Substitutions in a nanobody designed against the Weissella UPF0342 protein QX99_01092

The target, UPF0342 protein QX99_01092 from Weissella: MINIYDNVNAVATDLRETAQYKTLRDAVEALNGNAEAKAVFQRFQQAQMEINQSMQAGQEPAPEQVGAWQEIAGEMDKHDALKTMMEAEQAVNQLLMEINNIITKPIAELYGQD

The starting binder, a 126-residue nanobody: QVQLQESGGGLVQAGGSLRLSCAASGGLAFLNVLAWFRQAPGKAREFAAGIRNLGGGTDYEDSVKGRFTISRDNAKNTMYLQMNSLKPEDTAVYYCAATGKLLPLLWFLPSSYDYWGKGTQVTVSS

The site is largely helical, and numbering runs sequentially along each chain, without an antibody scheme. The binder's CDR1 loop meets target Gln48, Ile51, Met55, Val66 and Trp69. CDR2 lies against target Phe44, Met86, Glu89 and Gln90, while CDR3 reaches from target Phe41 to Leu96, Met97 and Asn100. All structures and binding effects here are computed, not measured.

Each candidate is built on the baseline, the best design so far, and replaces it only if predicted to be better. Substitutions are always in the binder.

Candidate 1. In CDR3, Tyr115 hydrogen-bonds to the backbone of target Gln56. Does p.Tyr115Val strengthen binding? Result: No, predicted binding gets weaker. Valine makes no lasting contact with the target, probably because its short side chain cannot span a gap that an aromatic ring can.

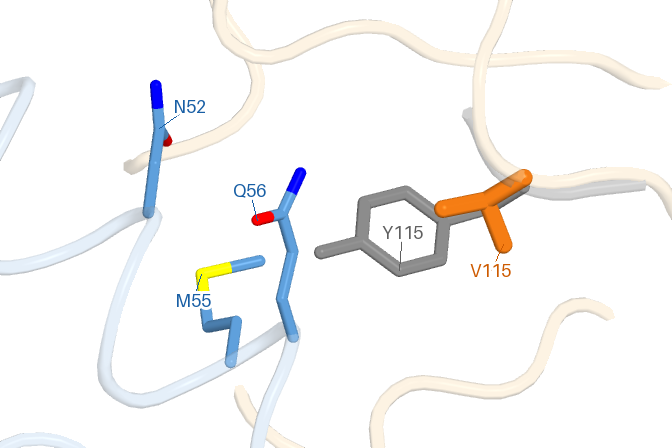
The p.Tyr115Val site, with the old side chain in gray, the new one in orange, and target Asn52, Met55 and Gln56 in blue. In every panel, a dashed line is a polar contact in that particular model; a bond that most other predictions lack is treated as absent in the text.

Candidate 2. Ala29 in CDR1 only grazes target Trp69. Would ordering p.Ala29Glu give you a better binder? Result: Yes, the prediction is a better binder, and it becomes the baseline. Glu29 lightly brushes target Trp69 and Gln70. A longer, polar side chain may suit the Gln70 amide, though contacts this faint do not fully explain the gain.

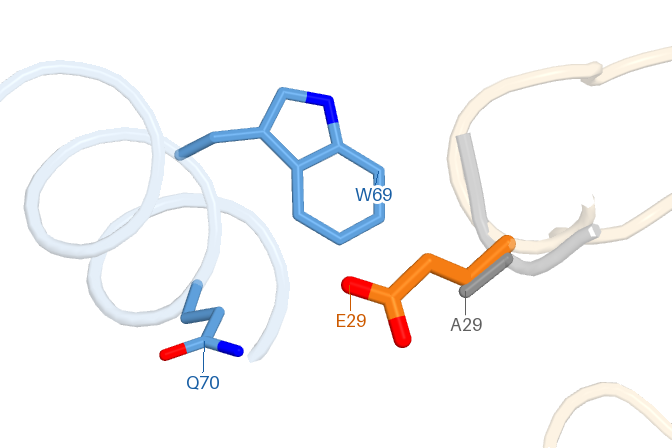
Binder p.Ala29Glu beside target Trp69 and Gln70.

Candidate 3. Leu31 in CDR1 rests on target Met55, and Phe108 in CDR3 covers target Leu96, Met97 and Asn100. What happens to binding with p.Leu31Phe and p.Phe108Ile together? Result: It is predicted to get far weaker. Phe31 still meets Met55, but Ile108 misses Leu96. Binder Gly100 also loses its backbone hydrogen bonds to target Gln48 and Asn52, although binder Leu54 and Leu102 pick up target Met76. Isoleucine may cover too little of the nonpolar patch, or Phe31 may displace nearby loops; the pair leaves the cause open.

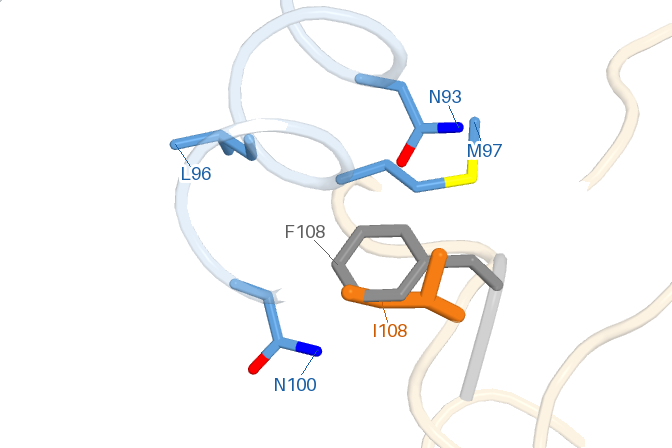
Binder p.Phe108Ile with target Asn93, Leu96, Met97 and Asn100.

Candidate 4. Asp59 in CDR2 lies against target Gln94. Does p.Asp59Glu strengthen binding? Result: No, modelled binding stays about the same. The longer acid hydrogen-bonds to target Gln90 and the Gln94 backbone, while binder Lys43 loses touch with target Gln113. The new bonds may do little more than replace bonds to water.

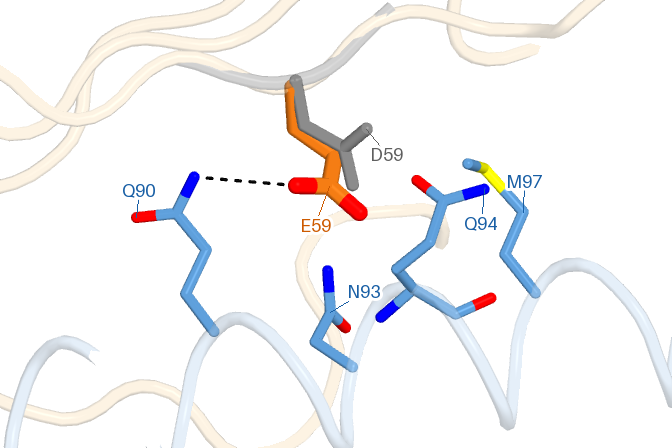
Binder p.Asp59Glu near target Gln90, Asn93, Gln94 and Met97.

Candidate 5. Gly57 in CDR2 scarcely reaches target Gln90. Would p.Gly57Gln give you a better binder than the baseline? Result: No, an equivalent one is predicted. Gln57 settles against target Met86, Glu87 and Gln90. There seems to be room for a side chain here, but little reward for a flexible, polar one.

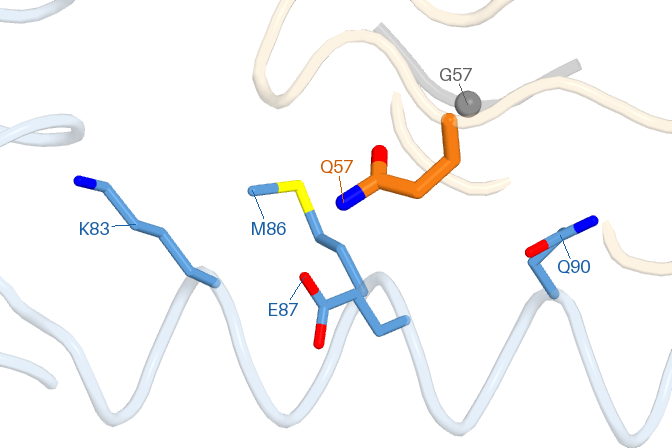
Binder p.Gly57Gln with target Lys83, Met86, Glu87 and Gln90.

Candidate 6. Binder Gly57 skims target Gln90, and Leu103 in CDR3 touches target Phe41, Met85 and Glu89. What happens if we go with p.Gly57Glu and p.Leu103Trp? Result: Computed binding gets weaker. Glu57 sits close to the like charge of target Glu87. Trp103 trades Met85 for target Met76 and Met86 and hydrogen-bonds to Glu89, while other CDR3 contacts shift and the Gly100 bond to target Gln48 disappears. Since neutral glutamine is tolerated at binder position 57, repulsion is plausible, but so is crowding by tryptophan.

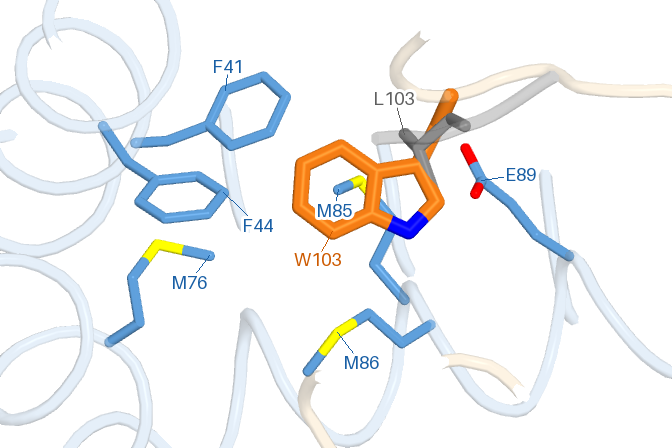
Binder p.Leu103Trp among target Phe41, Met76, Met85, Met86 and Glu89.

Candidate 7. In CDR1, Gly27 brushes target Met55 and Asn32 hydrogen-bonds to target Gln48. Do p.Gly27Ser and p.Asn32Gly strengthen binding? Result: No, binding is predicted to weaken. Both new residues make only faint contact, and the Asn32 bond is gone. So are both Gly100 hydrogen bonds and the salt bridge from binder Arg52 to target Glu89. Removing the asparagine may loosen neighbouring loops, though its effect is not isolated.

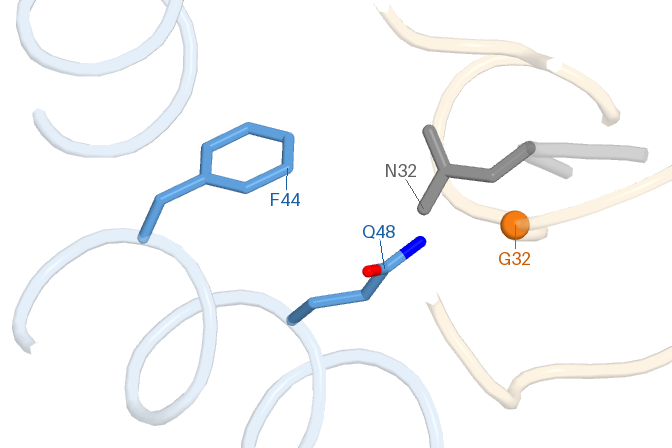
Binder p.Asn32Gly beside target Phe44 and Gln48.

Candidate 8. Gly100 in CDR3 uses its backbone to hydrogen-bond to target Gln48 and Asn52. Would ordering p.Gly100His give you a better binder? Result: No, the prediction is a worse one. His100 touches and hydrogen-bonds to Asn52, but both backbone bonds vanish, and binder Leu31 leaves target Met55. Glycine probably allows a close approach that the ring obstructs.

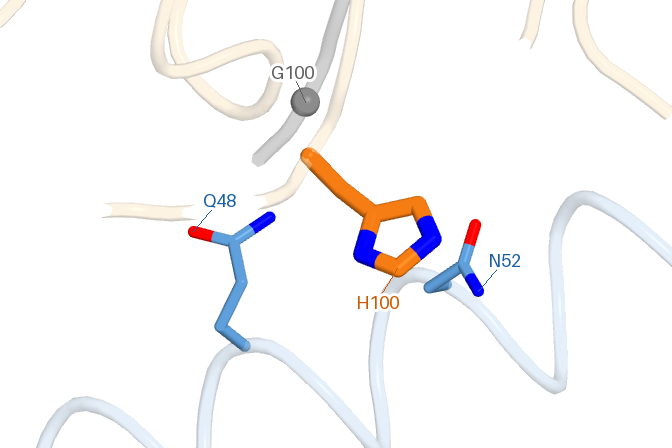
Binder p.Gly100His with target Gln48 and Asn52.

Candidate 9. Phe30 in CDR1 nestles among target Ile51, Met55, Pro61, Val66 and Trp69, with a backbone hydrogen bond to Gln48. What happens to binding with p.Phe30Leu? Result: Predicted binding gets weaker. Leucine keeps the backbone bond but no longer reaches Met55 or Pro61. This broad hydrophobic pocket appears to prefer the larger, flat ring.

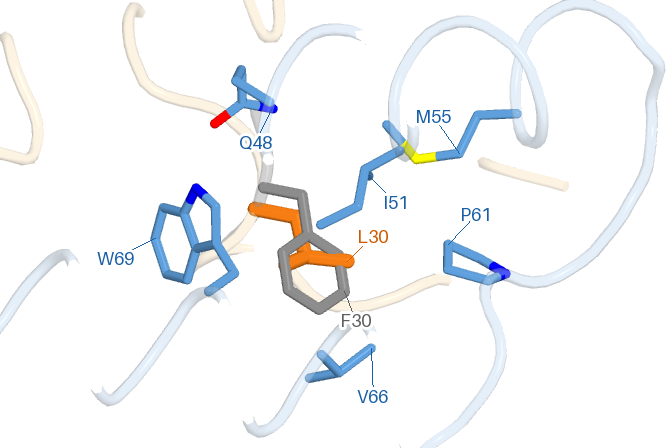
Binder p.Phe30Leu among target Ile51, Met55, Pro61, Val66 and Trp69.

Candidate 10. Binder Gly100 still makes its backbone bonds to target Gln48 and Asn52. Does p.Gly100Ile strengthen binding? Result: No, modelled binding gets weaker. Ile100 leans on both residues but keeps only the bond to Gln48. With histidine and isoleucine both unfavorable, the likely problem is bulk, or the loss of glycine's backbone freedom.

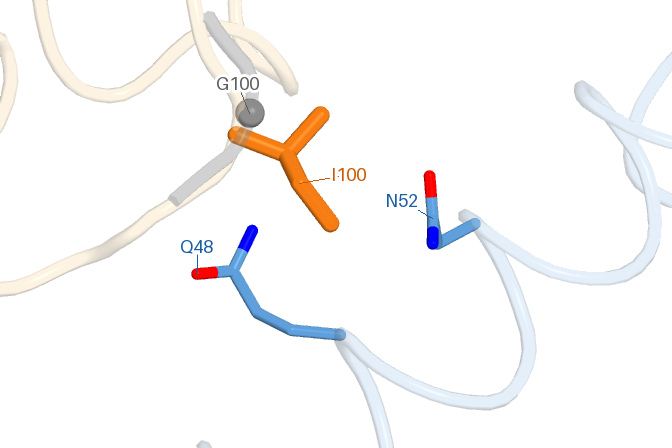
Binder p.Gly100Ile with target Gln48 and Asn52.

Candidate 11. Binder Leu31 contacts target Met55, and binder Phe108 lies across target Leu96, Met97 and Asn100. Would p.Leu31Ile with p.Phe108Tyr give you a better binder? Result: No, a far worse one is predicted. The binder cannot be placed reliably on the target, so contacts offer no explanation. Both paired changes at these positions fare badly, but neither shows which position is the sensitive one.

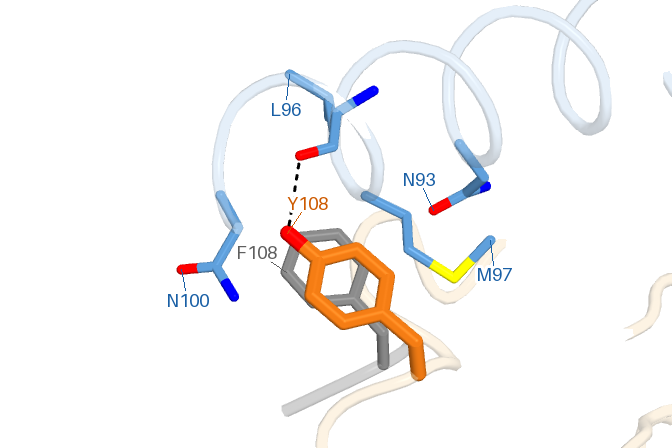
Binder p.Phe108Tyr with target Asn93, Leu96, Met97 and Asn100.

Candidate 12. Thr58 in CDR2 makes a backbone hydrogen bond to target Gln90. What happens if we choose p.Thr58Gln? Result: Nothing much; predicted binding is roughly unchanged. Gln58 keeps the bond, presumably because it does not involve the binder's side chain. The bond from binder Gly100 to target Asn52 drops out at no evident cost, so its loss alone is unlikely to explain the position 100 results.

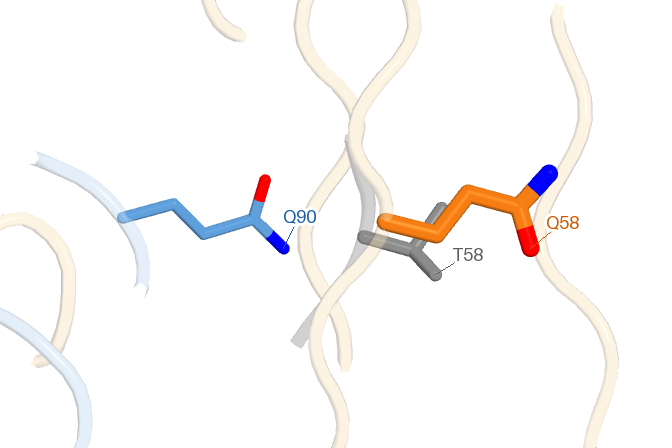
Binder p.Thr58Gln beside target Gln90.

Candidate 13. In the current baseline, binder Tyr115 only skims target Met55 and Gln56. Does p.Tyr115Trp strengthen binding? Result: No, computed binding stays about the same. Tryptophan presses more fully against both, while binder Leu31 loses Met55, among other shifts. Taken with the valine result, this suggests that either large aromatic ring supplies enough reach.

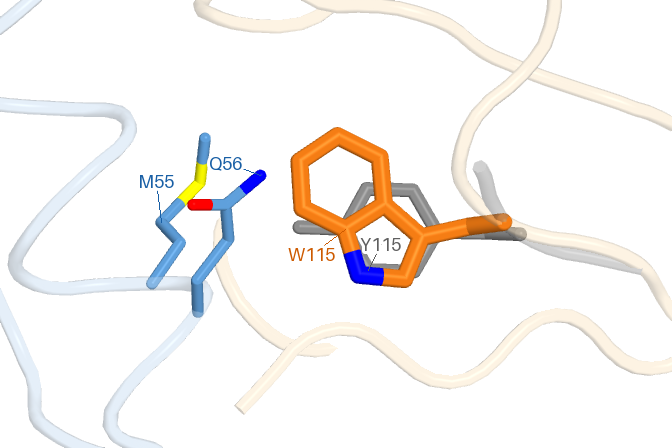
Binder p.Tyr115Trp with target Met55 and Gln56.

Candidate 14. Binder Leu103 sits against target Phe41, Met85 and Glu89. Would ordering p.Leu103Phe give you a better binder? Result: No, the prediction is an equivalent binder. Phe103 keeps those partners and adds target Met86. Leucine may already bury most of the useful nonpolar surface.

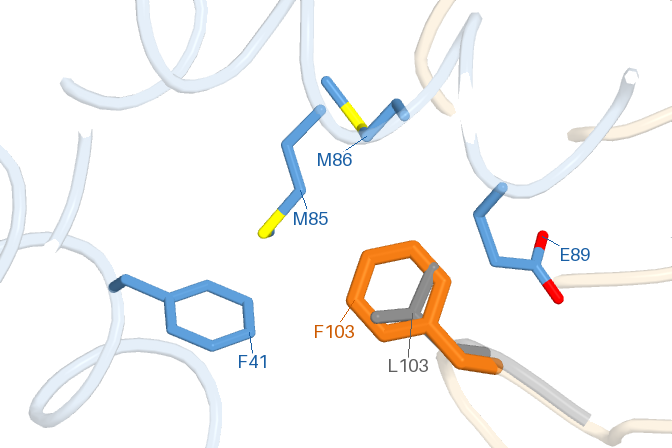
Binder p.Leu103Phe among target Phe41, Met85, Met86 and Glu89.

Candidate 15. Leu105 in CDR3 touches target Leu96. What happens to binding with p.Leu105His? Result: It is expected to stay roughly unchanged. His105 gives up Leu96 for a hydrogen bond to target Glu89 and a backbone bond to target Asn93. The polar gains seem to balance the hydrophobic loss.

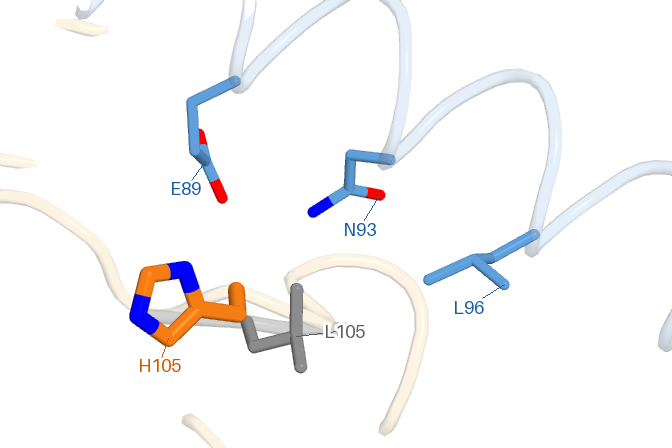
Binder p.Leu105His near target Glu89, Asn93 and Leu96.

Candidate 16. Leu102 in CDR3 rests against target Phe41 and Phe44. Does p.Leu102Tyr strengthen binding? Result: Yes, predicted binding strengthens, and this becomes the baseline. Tyr102 leaves Phe44, contacts target Phe41, Met86 and Glu89, and hydrogen-bonds to Glu89. Tyrosine plausibly suits this mixed surface, offering a ring to the nonpolar residues and a hydroxyl to the acid. Other shifts may contribute: binder Pro104 now meets Glu89, and binder Asp59 bonds to target Asn93.

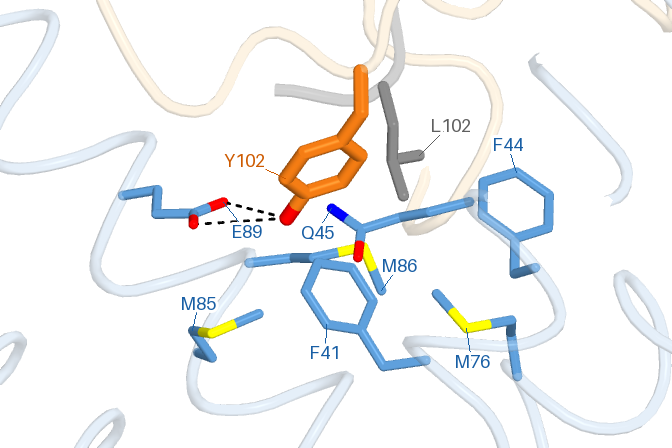
Binder p.Leu102Tyr among target Phe41, Phe44, Met86 and Glu89.

Candidate 17. Gly26 in CDR1 just brushes target Met55, and Leu54 in CDR2 contacts target Phe44, Met76 and Met86. What happens if we go with p.Gly26Phe and p.Leu54Ile? Result: Predicted binding improves, and both are carried forward. Phe26 spreads over Met55 and the target loop residues Gly58, Gln59 and Glu60, while Ile54 keeps leucine's partners. Binder Val2 gains a backbone-to-backbone hydrogen bond with Met55, and binder Phe30 trades Met55 for target Pro61. The newly covered loop may explain the gain, but neither substitution is tested alone.

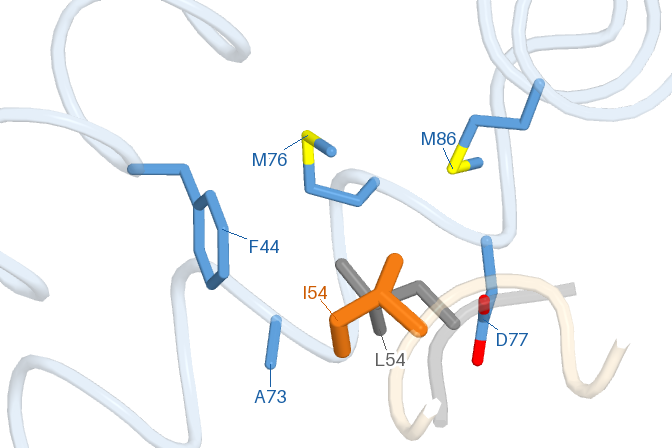
Binder p.Leu54Ile with target Phe44, Ala73, Met76, Asp77 and Met86.

The best design overall carries p.Gly26Phe, p.Ala29Glu, p.Leu54Ile and p.Leu102Tyr. It is predicted to bind far better than the starting nanobody, and its interface is modelled with confidence.

Its sequence: QVQLQESGGGLVQAGGSLRLSCAASFGLEFLNVLAWFRQAPGKAREFAAGIRNIGGGTDYEDSVKGRFTISRDNAKNTMYLQMNSLKPEDTAVYYCAATGKYLPLLWFLPSSYDYWGKGTQVTVSS

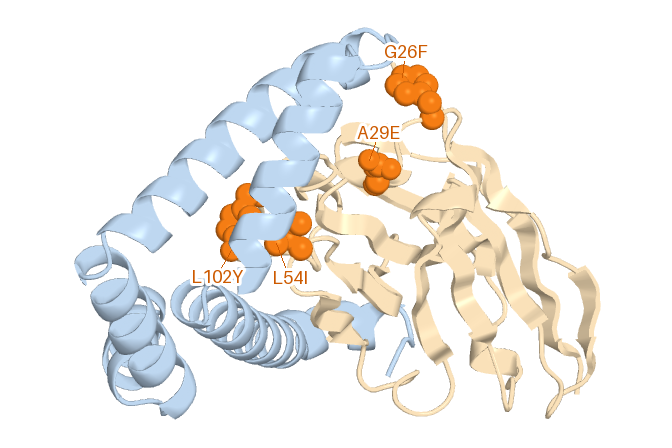
The whole final complex, with the target in pale blue, the binder in pale orange, and side chains that differ from the start as orange spheres.

Against this target, the predictions favor a binder that covers several nonpolar patches. Binder Phe30 fills the pocket of target Ile51, Pro61, Val66 and Trp69, and binder Phe108 lies over target Leu96 and Met97. A branched hydrophobic residue at binder position 54 meets target Phe44, Met76 and Met86, with Ile54 favored in combination with Phe26 on the target loop. Near target Met55 and Gln56, binder position 115 does best with a large aromatic ring.

Among polar contacts, the predictions favor binder Tyr102 beside target Glu89, which also pairs with binder Arg52, and glutamate over alanine at binder position 29. Binder Gly100 and Trp107 supply backbone bonds to target Gln48 and Asn93, respectively. The single substitutions at binder positions 57, 58, 59, 103 and 105 are tolerated without gain, so added contacts alone do not promise improvement.

The predictions disfavor bulk at binder position 100 and smaller aliphatic residues at 30 or 115. They also argue against changing Leu31 and Phe108 together, and against pairing Ser27 with Gly32 or Glu57 with Trp103.